The binder covers a two-part surface on its target, a BFN domain-containing protein from Actinomycetes. One part is a group of strands and loops near the start of the chain, and the other is a phenylalanine-bearing helical stretch near its end.

Target sequence: MSEMRVVGVRVELPANSPILLLREANGDRYLPIWIGQAEATAIAIELQGVRPARPLTHDLLKDVIGALGRQLQQVRITDLQEGTYFAELVFEGDIRVSARPSDSVALALRVGVPVHAEEAVLAEAGLIIPDEQEDEVEKFREFLDSISPEDFRGADT

Starting binder, a three-helix minibinder of 63 residues: MTRFEKFLEKFKKESGKTLAQMFAFLLRILIEAKEEGNPDKEEVVIEAIQFLKDMIEEKRKEQ

Here is the predicted structure of the unmutated complex.
């Protein structure tokens, strides 16, 4: 079980699914999770420190949990099955609620509780990102600097 | 084939890198673009990441 930090999310690309990127707090592995637009927006708003005048869905969820007298203790990314990630909300008394990782993270950030990932998930889908400047990364960077989103949709023109 | 597909085929042939290794390169570049605060670059990198993810998933289904 590893504690994860939210590296970020992108929500401004309507043609593609947003990516939630998590990193081990005490390790080198990253976990990229494709998530829905609404959930990505909820995560991005919280990361930016934006405070809407009215609660959004995940703010309301936090408020409801508090009004019912329950205490979220952590969220856990528990499984990966055929490309689908599963998570749990863990409350006091070991009460567990199945959830999407996206909603779990959006809630965890608002409440201020840890996000964890099971070792099996990290072993299967975790990536070590090279931290050295290499000729190969530079070739990718140079190529990506030379193209636009349109280049992913069509033939050379 | 797209320009990105052509690049990936050439890069794979010349470097011997796997799709997973190329995915890690893209994640590094995404992190750099986020730190720079360059949303146009982030958009291109995310498109590339999504494209490569789709290729990996398609290859997995063929097995």
């Amino acid at each position: 079980m590893s504690e994860m930090r939210v590296v970020g999310v992108r929500v401004e690309l309507p043609a593609n699914s947003p990516i939630l990127l998590l990193r081990e707090a005490n390790g080198d592995r990253y976990l990229p999770i494709w998530i829905g637009q609404a959930e990505a927006t909820a995560i991005a708003i919280e990361l930016q420190g934006v405070r809407p005048a009215r609660p959004l869905t995940h703010d309301l969820l936090k408020d409801v949990i508090g009004a019912l007298g329950r205490q979220l203790q952590q969220v856990r990314i528990t499984d990966l099955q055929e490309g689908t990630y599963f998570a749990e909300l863990v409350f006091e008394g070991d009460i567990r609620v199945s959830a999407r990782p996206s909603d779990s993270v959006a809630l965890a950030l608002r409440v201020g509780v840890p996000v964890h990932a099971e070792e099996a998930v990290l072993a299967e889908a975790g990536l070590i990102i090279p931290d050295e400047q290499e000729d190969e990364v530079e070739k990718f960077r140079e190529f990506l600097d030379s193209i636009s989103p349109e280049d992913f949709r069509g033939a050379d023109t | 084939m797209t320009r990105f597909e052509k690049f990936l085929e050439k890069f794979k042939k010349e470097s011997g890198k796997t799709l997973a290794q190329m995915f890690a390169f893209l994640l590094r570049i995404l992190i750099e673009a986020k730190e720079e605060g360059n949303p146009d670059k982030e958009e291109v990198v995310i498109e590339a990441i999504q494209f490569l993810k789709d290729m990996i998933e398609e290859k997995r289904k063929e097995q």

Binder helix 1 lies along target F140, F143 and F152. Helix 2 runs from target F140 across I129 to the strand residues L21 and Y30, and helix 3 meets target R10, W34 and F152. Nothing here is measured in a lab: the structures are predicted, and each effect is called from how a model scores the predicted interface. Substitutions are always in the binder, and each step is compared with the current lead, initially the starting design.

Step 1 is K34M, in helix 2, where the lysine sits close to the like charge of target R10. The substitution is computed to be favorable, and M34 enters the current lead. The methionine packs against R10, probably replacing repulsion with a nonpolar contact along the arginine's stem.

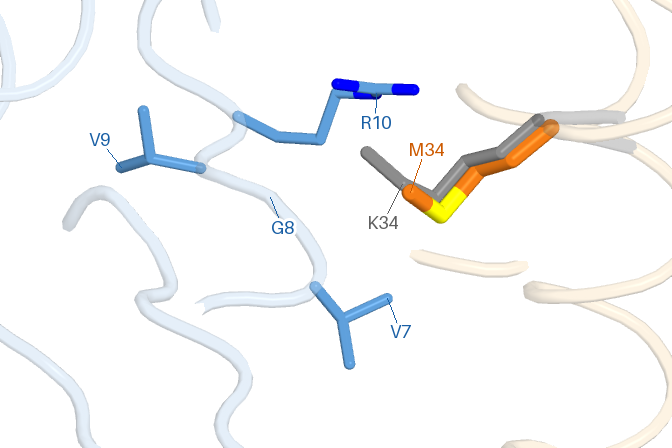
K34M beside target V7, G8, V9 and R10, with the old side chain in gray, the new one in orange and target residues in blue. The close-ups each come from a single predicted structure, whose polar contacts are dashed; the discussion ignores those that don't recur across predictions.

Step 2 pairs F25M with R28K in helix 2. F25 lies against target P130, Q133, E136, V137 and F140, while R28 touches I129 and V137, hydrogen-bonds to the backbone of P130 and E132, and sits near R141. By the score the pair is about level with the current lead, which stands. M25 keeps only V137 and F140, and K28 loses the E132 bond. A new salt bridge from binder K17 to target E134 may offset these losses.

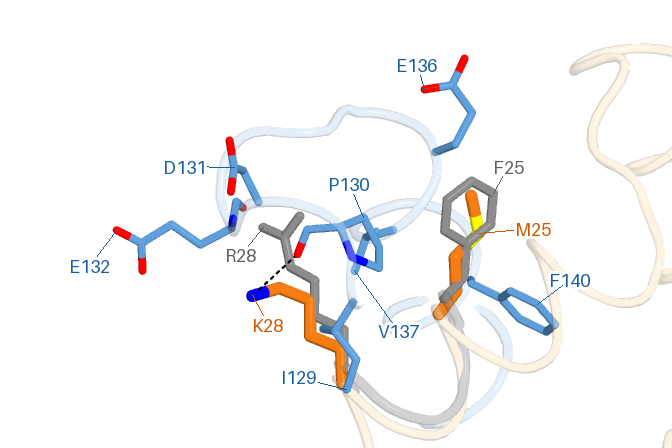
F25M and R28K with target I129, P130, E132, E136, V137 and F140.

Step 3 combines I31E in helix 2 with E47Y in helix 3. I31 rests on target L21, Y30 and I129. E47 hydrogen-bonds to target N16, touches F152 and forms a salt bridge with R153. The variant is expected to be a much stronger binder and becomes the current lead. E31 forms salt bridges with target R5 and R23, hydrogen-bonds to Y30 and touches V7, while Y47 lies against P149 and F152. A polar group plausibly suits the arginine-lined site better than isoleucine, though either substitution could supply the gain.

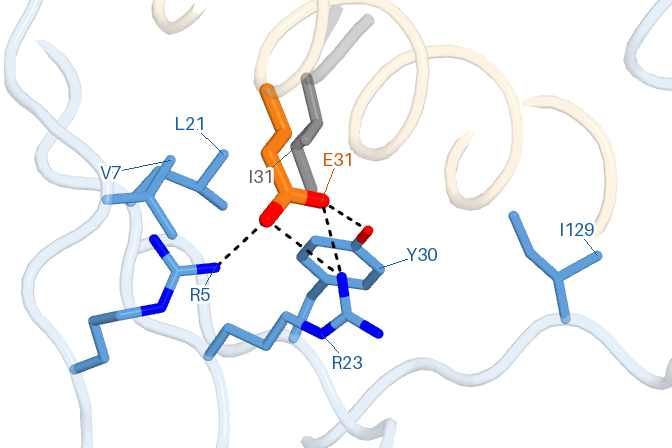
I31E with target R5, V7, L21, R23, Y30 and I129.

Step 4 makes F4V and F7E in helix 1 and F25L in helix 2. F4 contacts target F143, L144 and F152, F7 contacts F140 and F143, and F25 spans I129, Q133, E136, V137 and F140. The set underperforms badly in silico. V4 reaches just I147 and F152, L25 just P130 and V137, and E7 keeps its predecessor's partners. Lost aromatic packing is a likely cause, but it cannot be assigned to one position here.

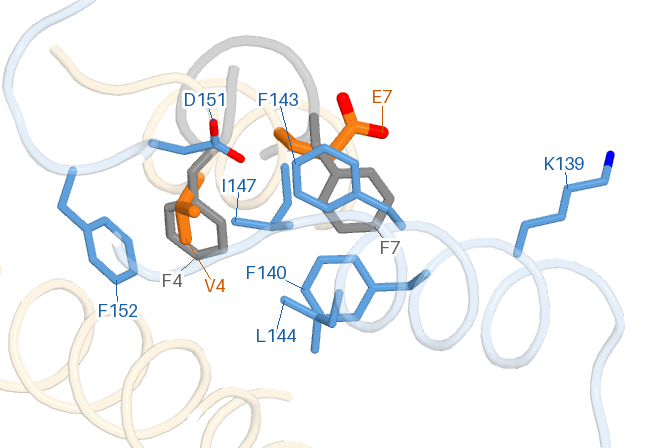
F4V and F7E with target F140, F143, L144, I147 and F152.

Step 5 brings F7Y, L26I and E42K, one in each helix. F7 touches target F140 and F143, L26 touches F140, and E42 forms a salt bridge with R10. The combination is far inferior by the score. The model cannot place the binder with confidence, so there are no new contacts to read. A lysine facing R10 could be repelled, and a branched isoleucine might fit poorly against F140, but neither is isolated.

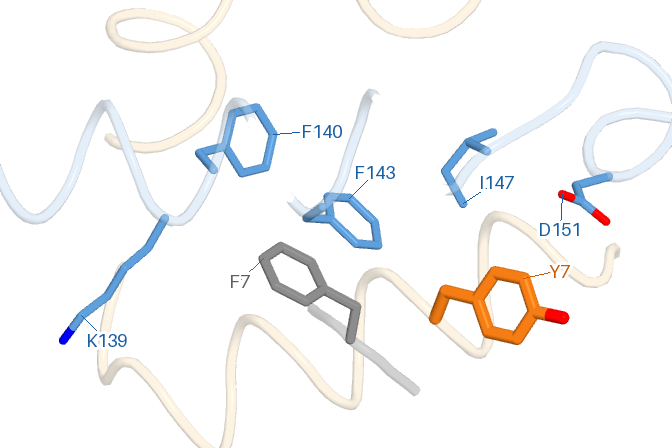
F7Y with target K139, F140, F143, I147 and D151.

Step 6 tests F11W and S15A in helix 1. F11 sits against target E136, K139 and F140, and S15 only grazes E136. Together they are expected to reduce affinity sharply. W11 keeps E136 and F140 but loses K139, and A15 remains marginal. Binder R3, F4 and V44 also shed contacts. The larger ring may shift the helix, although the modest local changes do not fully explain the drop.

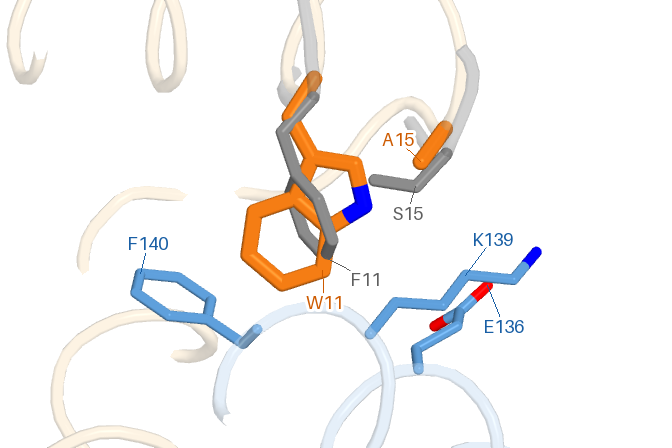
F11W and S15A with target E136, K139 and F140.

Step 7 introduces M1P, R3P and R28H. At the binder's N-terminus, M1 brushes target A155 and D156, while R3 contacts F143 and I147, hydrogen-bonds to the S146 backbone and pairs with D151. R28 hydrogen-bonds to target Y30, touches I129 and pairs with E134. The result is computed to be strongly unfavorable. P1 has no stable partner, P3 hardly reaches F143, and H28 keeps Y30 and I129 without the salt bridge. Losing both arginines' charge pairs may contribute, as may proline's effect on the start of helix 1.

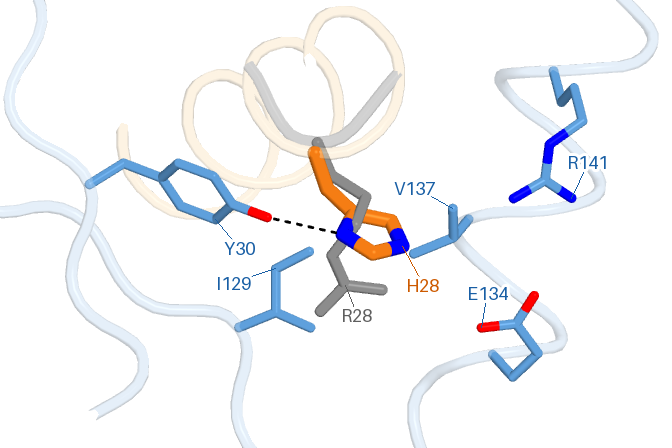
R28H with target Y30, I129, E134, V137 and R141.

Step 8 joins K6V in helix 1 to M34Q. K6 forms a salt bridge with target D156, and M34 in the current lead covers target V7, G8 and V9. This design is expected to be a weaker binder. V6 makes no lasting contact, Q34 retains only V7, and the salt bridge from binder E42 to target R10 disappears. The strand may prefer nonpolar methionine to glutamine, as it did to lysine, but K6V could share the cost.

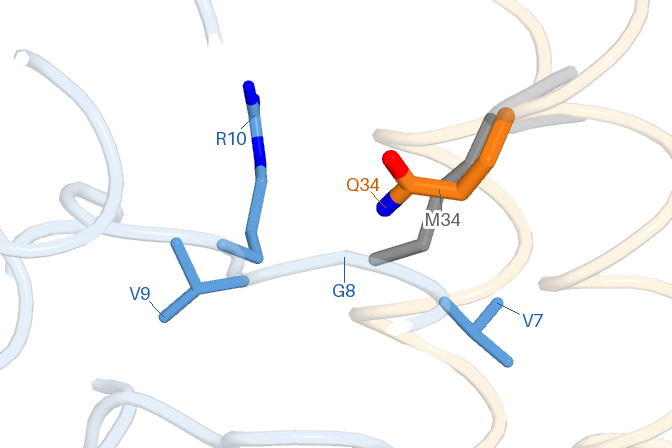
M34Q with target V7, G8, V9 and R10.

Step 9 is Q21R alone, at a helix 2 position that makes only glancing contact with target Q133. It underperforms by a wide margin in silico. The arginine gains packing against target P130 and a salt bridge with E134, yet binder R3 and F4 both lose target F143. The new pairing may pull the binder away from better contacts at the far end of the interface.

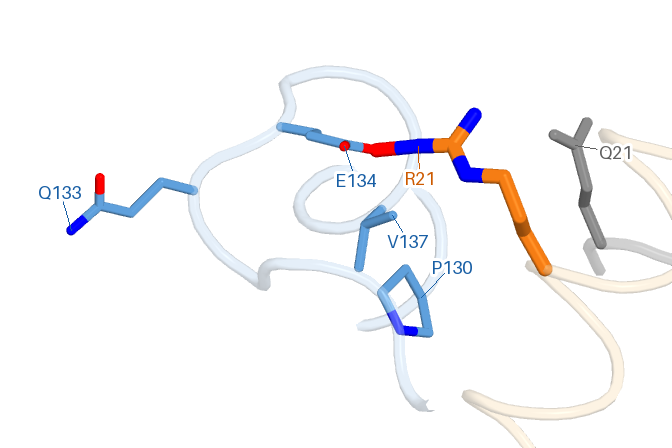
Q21R with target P130, Q133, E134 and V137.

Step 10 makes E31R, replacing the glutamate that pairs with target R5 and R23, touches V7 and hydrogen-bonds to Y30. A large reduction in affinity is expected. R31 keeps only the contacts with Y30. A long, positive side chain beside two target arginines probably brings both repulsion and crowding.

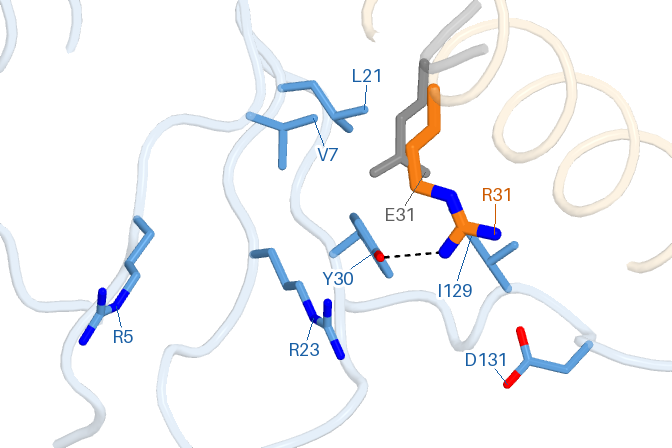
E31R with target R5, V7, L21, R23 and Y30.

Step 11 is L26K, in the middle of helix 2, where the leucine lies against target F140. The substitution is computed to be highly unfavorable, and the model finds no reliable placement for the binder. Burying a charge against a phenylalanine ring is likely costly, and it may also disturb the binder's own fold.

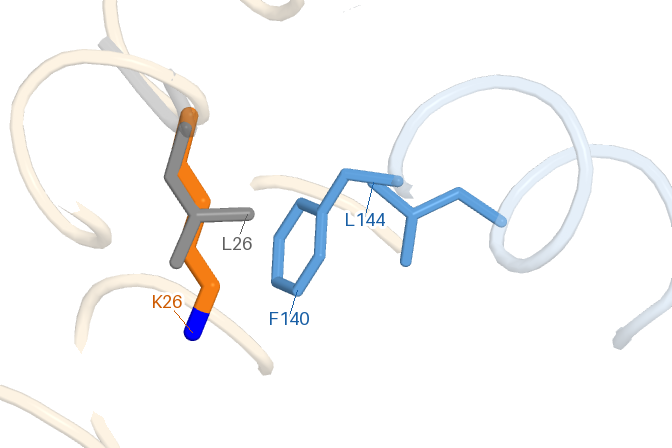
L26K with target F140 and L144.

Step 12 groups R3P, F7E and R28H. R3 engages target F143, S146, I147 and D151, F7 rests on F140 and F143, and R28 engages Y30, I129 and E134. By the score this variant is greatly inferior. P3 touches only D151, E7 moves to F143 and I147, and H28 again lacks the E134 salt bridge. R3P and R28H also appear together in step 7, which casts suspicion on them without separating the two.

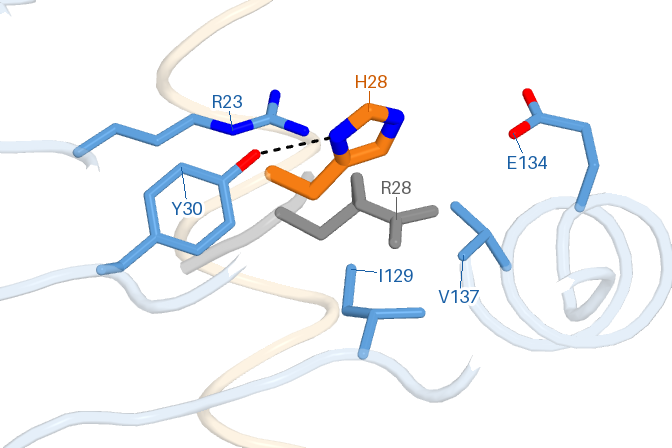
R28H with target R23, Y30, I129, E134 and V137.

Step 13, E42D, shortens the helix 3 acid that pairs with target R10. The design underperforms the current lead in silico. D42 still forms the salt bridge and also packs against R10, but binder P39 loses its backbone hydrogen bond to R10 and binder K41 loses its salt bridge with target D145. The shorter reach may force a small rearrangement around the arginine.

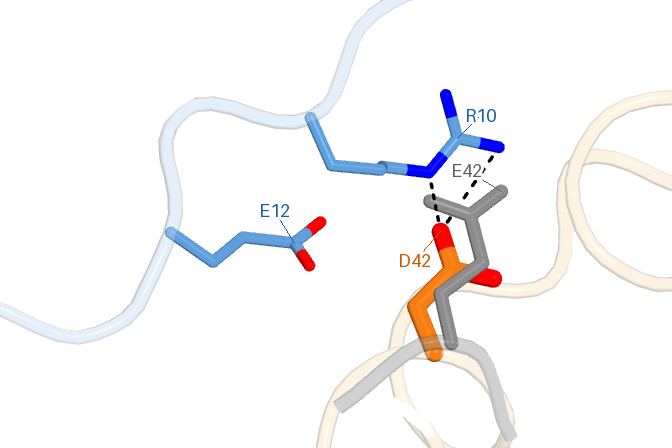
E42D with target R10 and E12.

Step 14 couples E31Q with Y47L. E31 holds target R5, R23, V7 and Y30, and Y47 lies against P149 and F152. Affinity is expected to stay about the same, and the current lead is kept. Q31 gives up the salt bridges but hydrogen-bonds to R23 and Y30, while L47 keeps both of tyrosine's partners. Unless the two effects cancel, hydrogen bonding seems sufficient at position 31, and position 47 needs no ring.

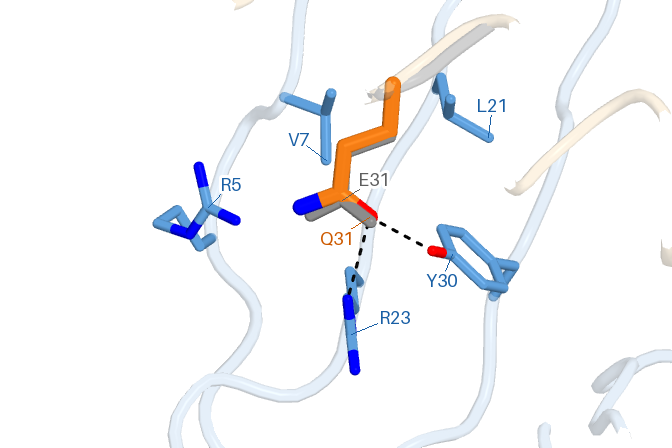
E31Q with target R5, V7, L21, R23 and Y30.

Step 15 combines F7E with F51M and K53R in helix 3. F7 contacts target F140 and F143, F51 contacts F152, and K53 contacts W34. The variant outperforms the current lead in silico and replaces it. E7 lies against F143 and I147, M51 scarcely meets F152, and R53 stays on W34. Binder F4 gains packing on target I147 and D151, and binder L8 gains F143, while R3 loses several contacts. Helix 1 may have settled into a better fit, though no single substitution can be credited. F7E is evidently tolerable, so the losses in steps 4 and 12 more likely involve its companions.

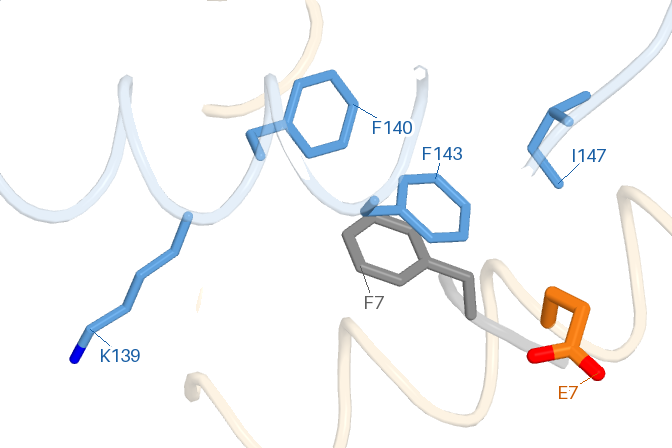
F7E with target K139, F140, F143 and I147.

Step 16 makes T2S just ahead of helix 1, where the threonine touches target F152. The substitution is computed to be neutral, and T2 stays in the current lead. Serine makes the same contact, suggesting that the extra methyl group adds little.

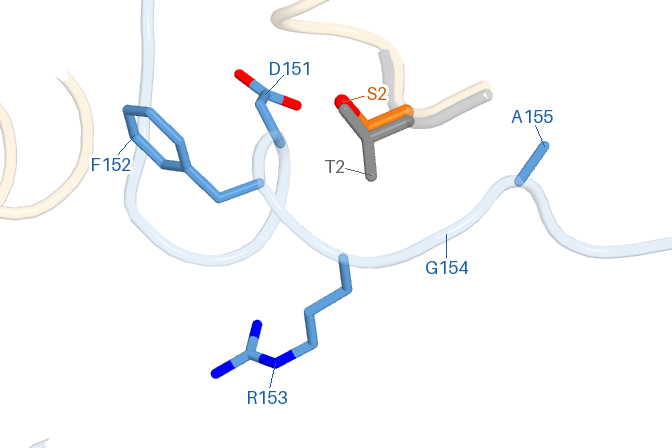
T2S with target D151, F152, R153, G154 and A155.

Step 17 is F4V on its own. F4 nestles among target F143, I147, D151 and F152 and shares a backbone hydrogen bond with D151. The variant is expected to be a much weaker binder. V4 retains only F152, and binder T2 and R3 lose contacts too. Valine appears too small to fill this site and anchor helix 1, which could also account for much of the loss in step 4.

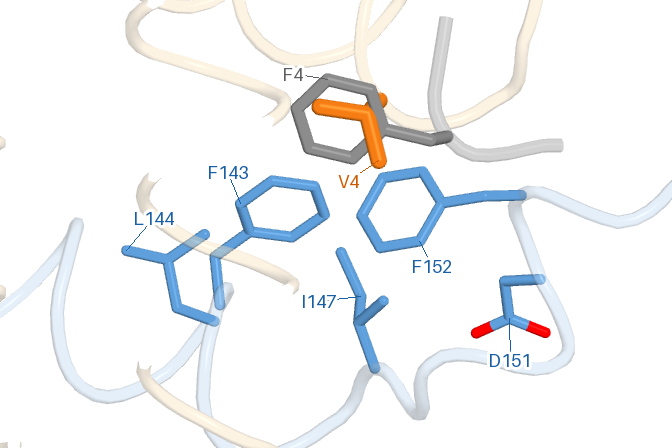
F4V with target F143, L144, I147, D151 and F152.

The best design overall comes from step 15 and carries F7E, I31E, K34M, E47Y, F51M and K53R. It is far superior to the start by the score, and its interface is predicted with confidence.

Final sequence: MTRFEKELEKFKKESGKTLAQMFAFLLRILEEAMEEGNPDKEEVVIYAIQMLRDMIEEKRKEQ

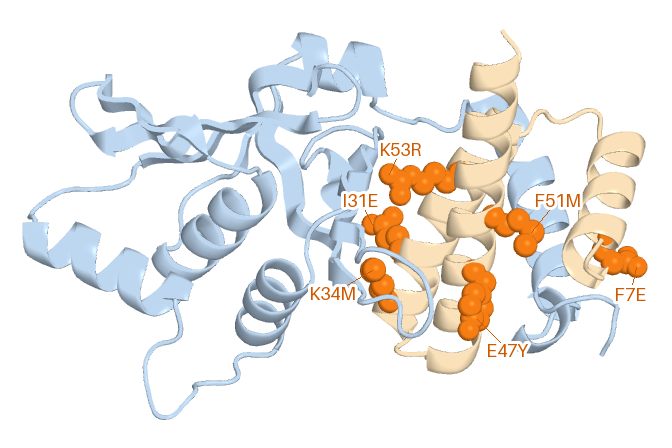
The final complex, with the target in pale blue, the binder in pale orange and the side chains that differ from the start as orange spheres.

For this target, the predictions favor nonpolar coverage of F140, F143, L144, I147 and F152. Binder position 4 does best with a large ring and position 26 with leucine, supported by F11, F25, I29 and V44. On the strand side, they favor glutamate, or apparently glutamine, at binder position 31 facing target R23 and Y30, methionine at 34 over target V7 to R10, and glutamate rather than aspartate at 42 opposite R10. Binder position 47 seems to accept either tyrosine or leucine near target F152, and positions 2 and 7 have some latitude.

The predictions disfavor positive side chains at binder positions 21, 26, 31 and 34, and a small residue at 4. On evidence from combined substitutions only, they also argue against proline at 3 together with histidine at 28, and against tryptophan at 11 together with alanine at 15. An added salt bridge is not favored when it comes at the expense of packing on the target's phenylalanines.